# Fitting a nanobody to a VapC family toxin

How does a binder grip a surface where oily side chains sit among charged ones? Covering a hydrophobic group is usually favorable, but covering a charge strips away its water, a cost that a polar partner must repay. This is the problem posed by our site on a type II toxin-antitoxin system VapC family toxin from Oligoflexus.

The target sequence, which may be one domain of the protein: MIVDTNVLSSVFNKNIERQAIARDFLSRLGIIKTSVIVLYEIEYGLVRSGSMKSLASFKILAQRSVRAYPVDEEIALLAANMRAEQEAIGQTLHIEDLLIGATAKALGVPVATANEKDFAPWQIEIVNPFKDVAGKAKK

The starting nanobody: EVQLVESGGGVVQPGGSLRLSCVASRIIVSEHAMAWYRQTPGNQRDWLATIYTSGFTLYADSVKGRFTVSRDNAKNTVYLQMNSLRPEDTALYYCRDDDNEYWGQGTLVTVSS

Predicted structure:
């Protein structure tokens, strides 16, 4: 399973409930597998916001528990082809989502994401840990 | 070197059941994320199910409710129980250590009348 930015970054979410959901979900995986693009996005966001305590915590988490896959030639070409296909039907995806989705597609694994529509074009299994699975908090 | 040996494949009628086994050597299955995949000719290997070290399980939507992944740590074996089998479940089924990216050789499942 490849973990998207909005799931992994939720360990720093100001909303304590979303933070707890993300932490519980990720703790069940053991090794958190992701893309180097996800590391890039989290680092950029924390540096940009001046969140140096969270940045230090993220570096420790990444060193201990995260395996990040590089963007190799196969992944780059998959992302390029998907981008062209989507633009041909009037759809625009961010390059980061294209590269993350291409990583999951190349590995044949699902994506964990809070934004399922960004990965729907890949026709891969999608896991959204923030869906209300019990219905108890949702009205 | 790590070896994963799948077995339990065969020919079964629609609606039938099979249990696949994956016996591991040189790894301890309870210490890795262990997964099942399948492949039809001309297609990518599709992820089906994973059992994590915590015992947490995840399933592809296409098999949820019909397939169950489990393990027997004493036998160092991972299982895939497949129920309510359909012709579209016909494939070569692979066990994988998702943490170290080792593949088994596959076992063939054929669902036909």
């Amino acid at each position: 399973m490849i973990v998207d930015t909005n799931v992994l970054s939720s360990v720093f979410n100001k909303n304590i409930e979303r933070q707890a959901i993300a932490r519980d979900f990720l703790s069940r995986l053991g090794i958190i597998k992701t893309s180097v693009i996800v590391l890039y996005e989290i680092e950029y966001g924390l540096v940009r916001s001046g969140s140096m305590k969270s940045l230090a915590s993220f570096k420790i988490l990444a060193q201990r528990s995260v395996r990040a896959y590089p963007v190799d030639e196969e992944i780059a070409l998959l992302a390029a082809n998907m981008r062209a296909e989507q633009e041909a039907i009037g759809q625009t995806l961010h390059i980061e989502d294209l590269l993350i989705g291409a990583t999951a597609k190349a590995l044949g694994v699902p994506v964990a994401t809070a934004n399922e529509k960004d990965f729907a074009p890949w026709q891969i299994e999608i896991v959204n840990p923030f869906k209300d699975v019990a219905g108890k908090a949702k009205k | 070197e790590v070896q994963l040996v799948e077995s339990g494949g065969g020919v079964v009628q629609p609606g039938g059941s099979l249990r696949l086994s994956c016996v591991a050597s040189r790894i301890i299955v309870s210490e890795h994320a262990m997964a099942w995949y399948r492949q039809t000719p001309g297609n990518q290997r599709d992820w089906l199910a994973t059992i994590y070290t915590s015992g947490f399980t995840l399933y592809a939507d296409s098999v949820k409710g019909r397939f169950t992944v489990s393990r027997d740590n004493a036998k160092n074996t991972v299982y895939l129980q497949m129920n309510s089998l359909r012709p579209e479940d016909t494939a070569l089924y692979y066990c994988r250590d998702d943490d170290n990216e080792y593949w088994g050789q596959g076992t063939l499942v054929t669902v036909s009348s």

Numbering runs sequentially along each chain and follows no antibody scheme. All structures and outcomes here are computed predictions, untested by experiment.

At the start, the binder's CDR2 loop meets target M1 and the helical residues F25, R28 and L29. CDR3 reaches target I31, K33, R67 and Y69, while the framework lies against target P110 and E125. Each trial alters the baseline, meaning the best design so far.

## 1. Y52R

Would Y52R make the binder better? Probably not; it looks far worse. In the baseline, Y52 of CDR2 rests against target L29, and with arginine the complex has no reliable modelled arrangement. A plausible reason is that the broad tyrosine ring covers leucine well, whereas a flexible, charged chain does not.

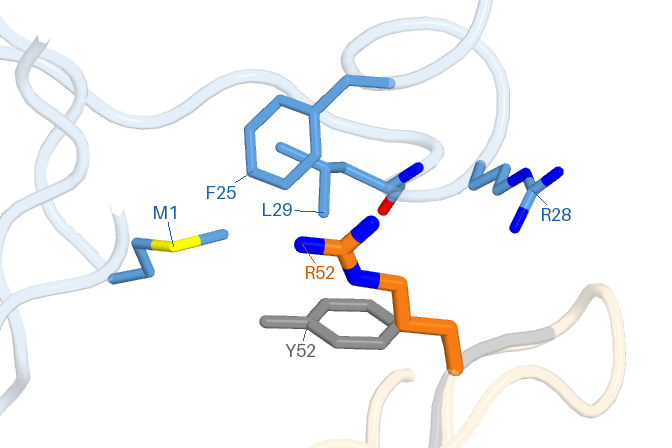
Y52R laid onto the baseline pose near target F25, R28 and L29, with the old side chain gray, the new one orange and target residues blue. Only one of the repeated predictions is pictured each time, with dashes for its possible hydrogen bonds; only those that persist from model to model count as bonds in the text.

## 2. F56V+L58I

Is F56V+L58I a gain, a loss or neutral for binding? The prediction is a large loss. In CDR2, F56 spans target F25, R28 and L29, and L58 touches target M1; the variant finds no convincing placement. Both replacements remain hydrophobic but branch next to the backbone, so shape may be the trouble. We cannot tell which matters more.

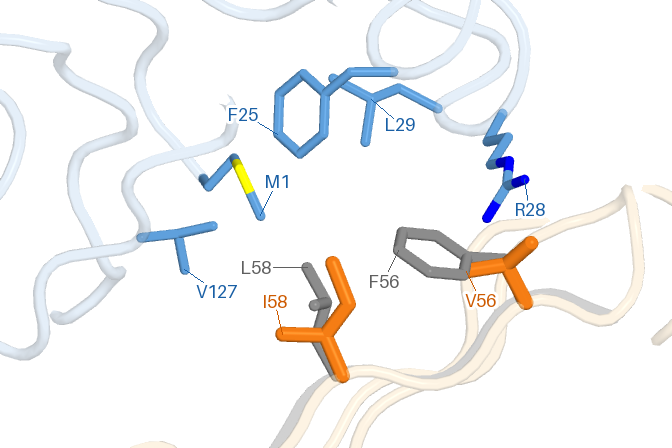
F56V+L58I with target M1, F25, R28, L29 and V127.

## 3. S54F+F56G

Does S54F+F56G improve binding, or is it a liability? It is predicted to be a serious liability. Binder S54 hydrogen-bonds to the backbone of target R28, which a phenylalanine side chain cannot do, and glycine removes the ring at 56. With no dependable pose remaining, a ring at 54 seems unable to make up for these losses.

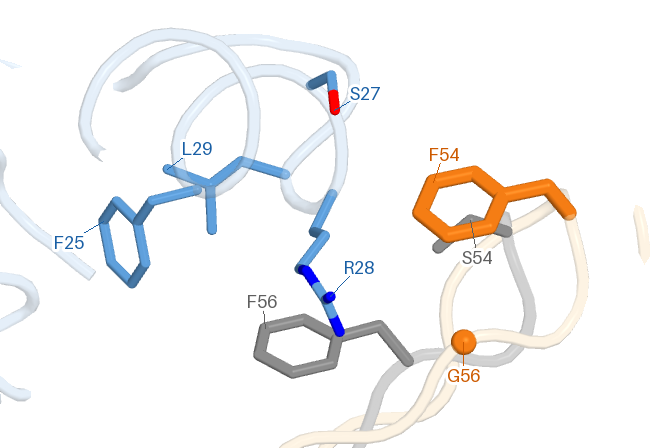
S54F+F56G beside target F25, S27, R28 and L29.

## 4. R96D

Is the R96D variant worse at binding than the baseline? Yes, far worse in the prediction. R96 of CDR3 only grazes target L107 and V109, yet the variant's position on the target becomes uncertain. Such light contacts do not explain the result. Reversing the charge may disturb a loop already rich in acidic residues.

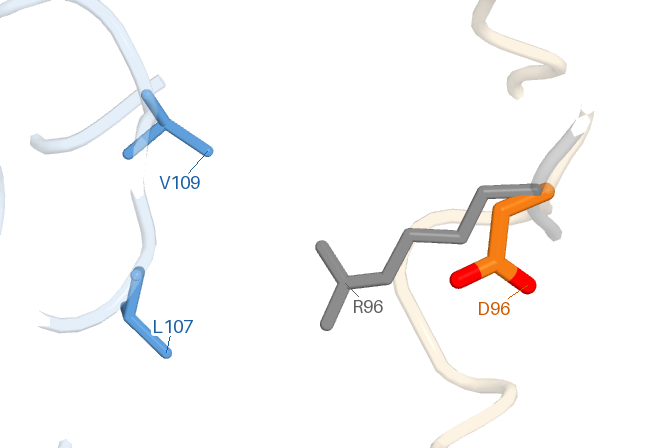
R96D laid onto the baseline pose near target L107 and V109.

## 5. F56L

Would F56L make the binder better? Probably, yes. Where the binder's phenylalanine touches target F25, R28 and L29, leucine keeps only R28. It may sit more comfortably along the hydrocarbon stem of that arginine, though the contacts alone do not show why touching less helps. F56L joins the baseline.

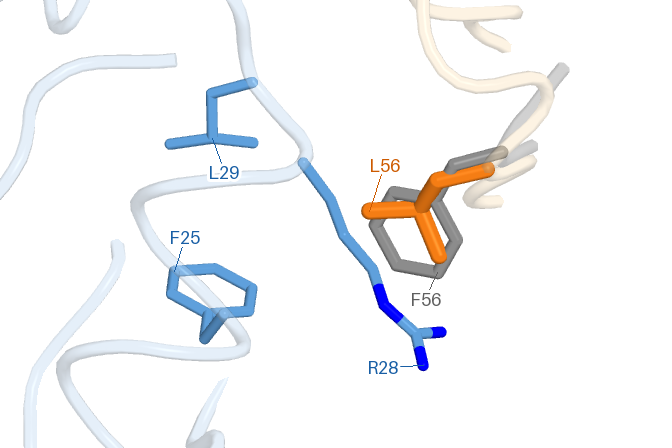
F56L with target F25, R28 and L29.

## 6. D98Y

Where does D98Y fall: gain, loss or neutral? It is a large predicted loss. D98 of CDR3 makes a backbone hydrogen bond with target K33, and tyrosine leaves the complex without a trustworthy pose. A backbone bond can in principle survive a substitution, so the added bulk, or the loss of negative charge near the lysine, may be responsible.

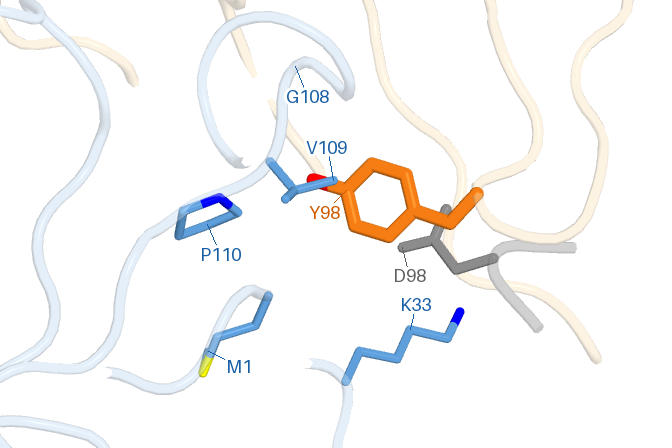
D98Y among target M1, K33, G108, V109 and P110.

## 7. H32N+T53S

Does H32N+T53S help binding or hinder it? It is predicted to help. Position 32 in CDR1 has no lasting target contact before or after. T53 in CDR2 brushes target G30, and serine gives up even that.

Elsewhere, binder L58 gains contact with target V127, while binder E101 loses its packing against target Y69 but keeps its hydrogen bond. Smaller side chains may let the loops settle differently, though neither substitution can be credited alone. Both are carried forward with F56L.

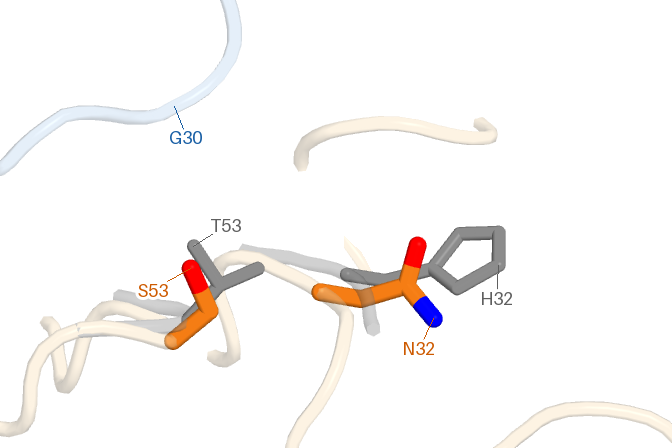
H32N+T53S with target G30.

## 8. Y52V+L58I

Does Y52V+L58I bind less well than the baseline? Yes, it is expected to be much worse. Binder Y52 covers target L29, and L58 lies against target M1 and V127; the variant has no credible docked position. Valine may be too short to replace the ring, or isoleucine wrongly shaped. L58I again comes with a partner, so its own effect stays unknown.

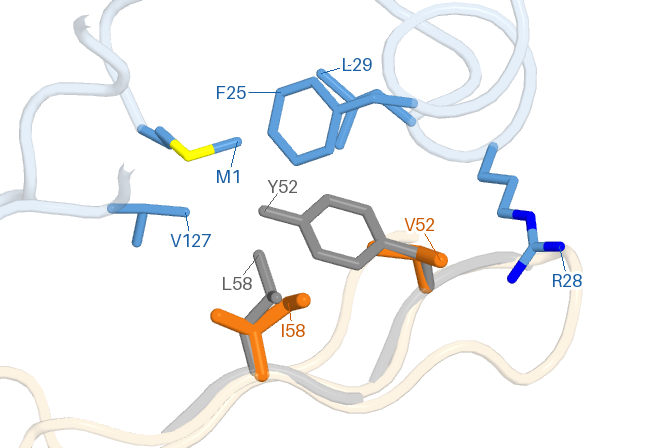
Y52V+L58I laid onto the baseline pose near target M1, F25, R28, L29 and V127.

## 9. G55D

Would G55D improve the binder? Probably not; it looks about the same. Neither glycine nor aspartate at this CDR2 position holds a contact with the target, so the new charge presumably stays in water. Binder L58 loses touch with target V127, which suggests that this contact is dispensable. The baseline keeps G55.

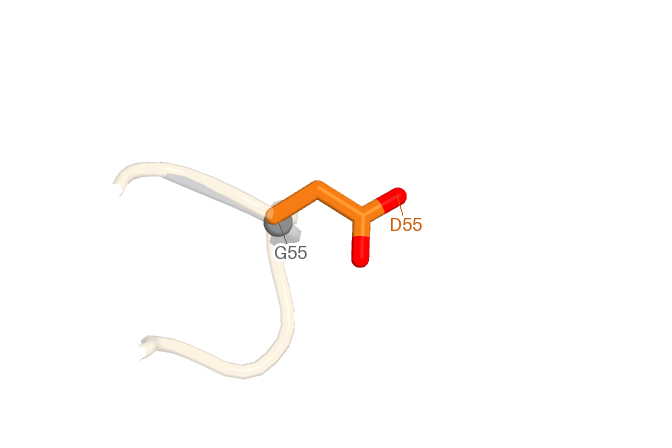
G55D, with no target residue close enough to be drawn.

## 10. S54Y+L56W

Should we call S54Y+L56W a gain, a loss or neutral? A large loss, as modelled. Binder S54 and L56 both nestle against target R28, with S54 also bonding to its backbone. With two large rings in their place, no reliable pose emerges. Crowding and the loss of the serine's bond are both plausible causes.

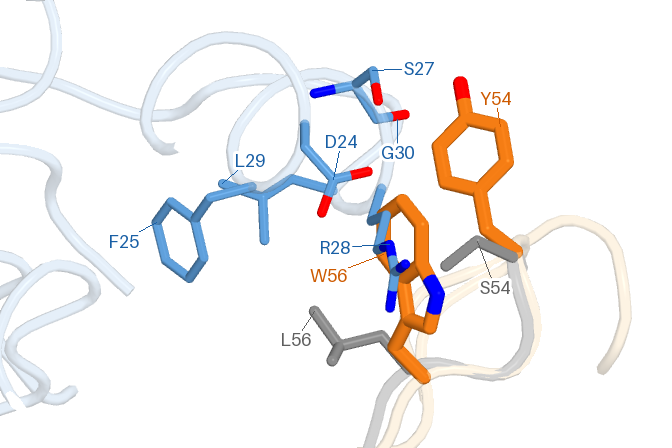
S54Y+L56W laid onto the baseline pose beside target F25, R28, L29 and their neighbors.

## 11. S54K

Is S54K an improvement or a liability? It is a major predicted liability. The binder's lysine still touches target R28, but it loses the backbone hydrogen bond and puts one positive charge near another.

The pose shifts, and distant contacts go too: binder D61 loses its backbone bond to target E125, D99 leaves target I31, and E101 loses its bond to target Y69. Position 54 thus appears to help seat the whole binder.

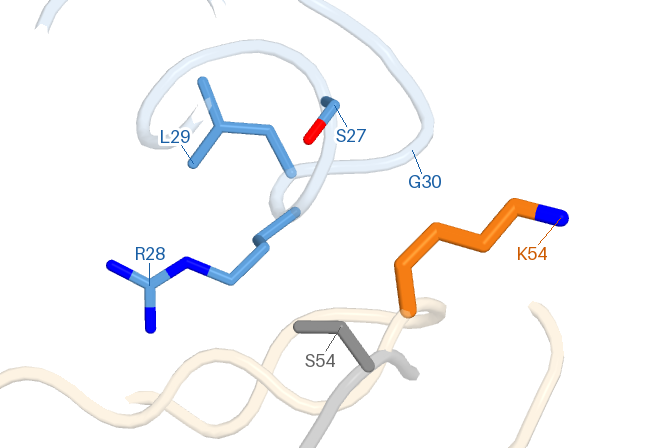
S54K beside target S27, R28, L29 and G30.

## 12. E101I

Is the E101I variant a weaker binder than the baseline? Yes, it is predicted to be much weaker. E101 of CDR3 hydrogen-bonds to target Y69, whereas isoleucine scarcely reaches it. A tyrosine offers both a ring and a hydroxyl, and here a polar partner seems worth more than an oily one.

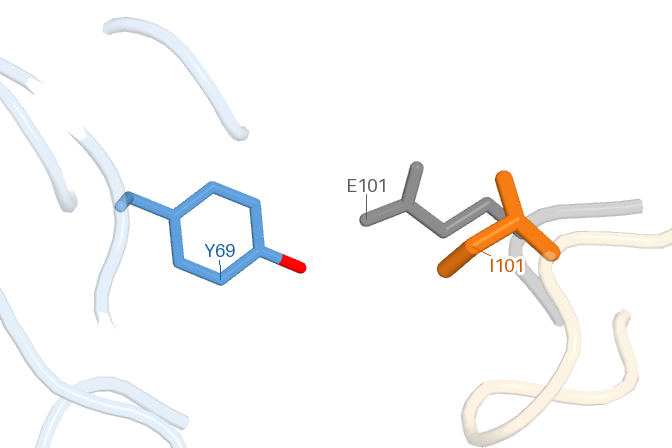
E101I with target Y69.

## 13. L56F+R96S

Would L56F+R96S make the binder better? Probably not; it looks far worse. The restored phenylalanine regains target F25 and L29 alongside R28, while serine loses the faint contact of R96 with target V109.

The pose moves. Binder Y37 gains a hydrogen bond to the backbone of target G108, and D98 and D99 add a salt bridge and packing, respectively, with target K33. Meanwhile S54 stops packing against target R28, L58 leaves target V127, and D61 loses its bond to target E125. New contacts, then, need not mean a better fit. Trial 5 suggests that F56 carries some cost, and the share due to R96S is unresolved.

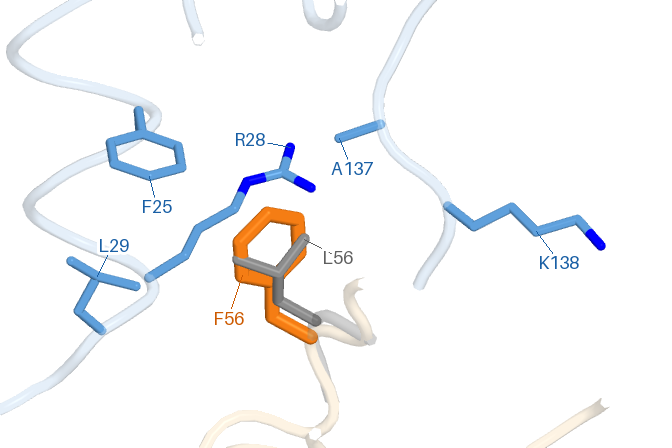
L56F with target F25, R28, L29, A137 and K138.

## 14. S54A

Is S54A a gain, a loss or neutral? The computed outcome is a large loss. Serine touches target R28 and bonds to its backbone, while alanine yields no secure placement of the binder. Since only the hydroxyl is removed, crowding is an unlikely explanation. This is our cleanest evidence that the hydrogen bond matters.

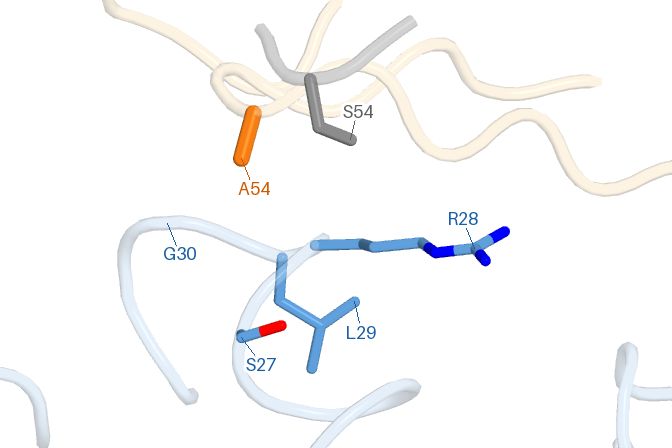
S54A beside target S27, R28, L29 and G30.

## 15. S54Q+L56Y

Does S54Q+L56Y improve binding, or is it a liability? It is predicted to be a severe liability. Binder Y56 adds target F25 to the contact with R28, but Q54 loses the serine's bond and holds no target contact. Glutamine can donate hydrogen bonds, so its length may be the obstacle, although the tyrosine could also contribute.

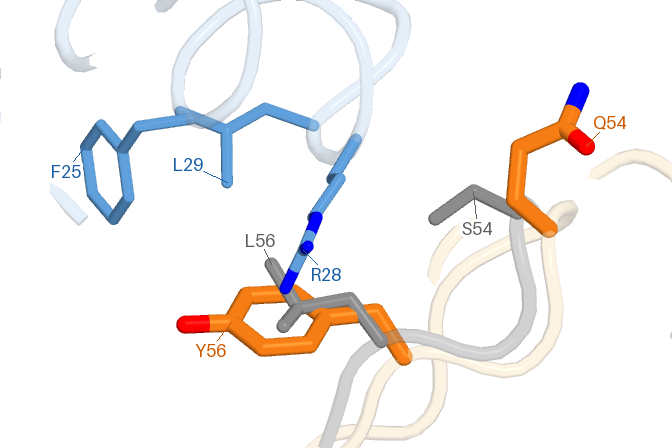
S54Q+L56Y with target F25, R28 and L29.

## What this target wants

The best design is H32N+T53S+F56L, predicted to be far better than the start, with a moderately confident modelled interface.

Its sequence: EVQLVESGGGVVQPGGSLRLSCVASRIIVSENAMAWYRQTPGNQRDWLATIYSSGLTLYADSVKGRFTVSRDNAKNTVYLQMNSLRPEDTALYYCRDDDNEYWGQGTLVTVSS

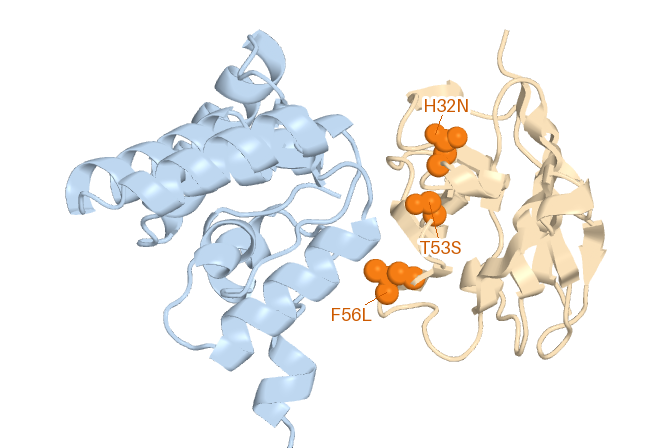
The final complex, with the target pale blue, the binder pale orange and the side chains that differ from the start as orange spheres.

In CDR2, the predictions favor serine at 54, whose short hydroxyl-bearing side chain reaches the backbone of target R28. They favor leucine over phenylalanine at 56, and retain the Y52 ring against target L29 and L58 against target M1. Nearby, asparagine at 32 and serine at 53 are favored as a pair.

In CDR3, they favor keeping R96, along with D98 beside target K33 and E101 bonded to target Y69. Binder D99 forms a salt bridge with target K33, a backbone bond with R67 and a contact with I31, but is never varied. Also untested are the framework contacts: Q44 bonds to target K105, W47 lies against target P110 and E125, and A60 and D61 meet E125.

The predictions argue against replacing S54, putting arginine at 52, reversing the charge at 96, or trading the acids at 98 and 101 for aromatic or oily groups. They favor well-placed polar partners and modest hydrophobic packing over extra bulk.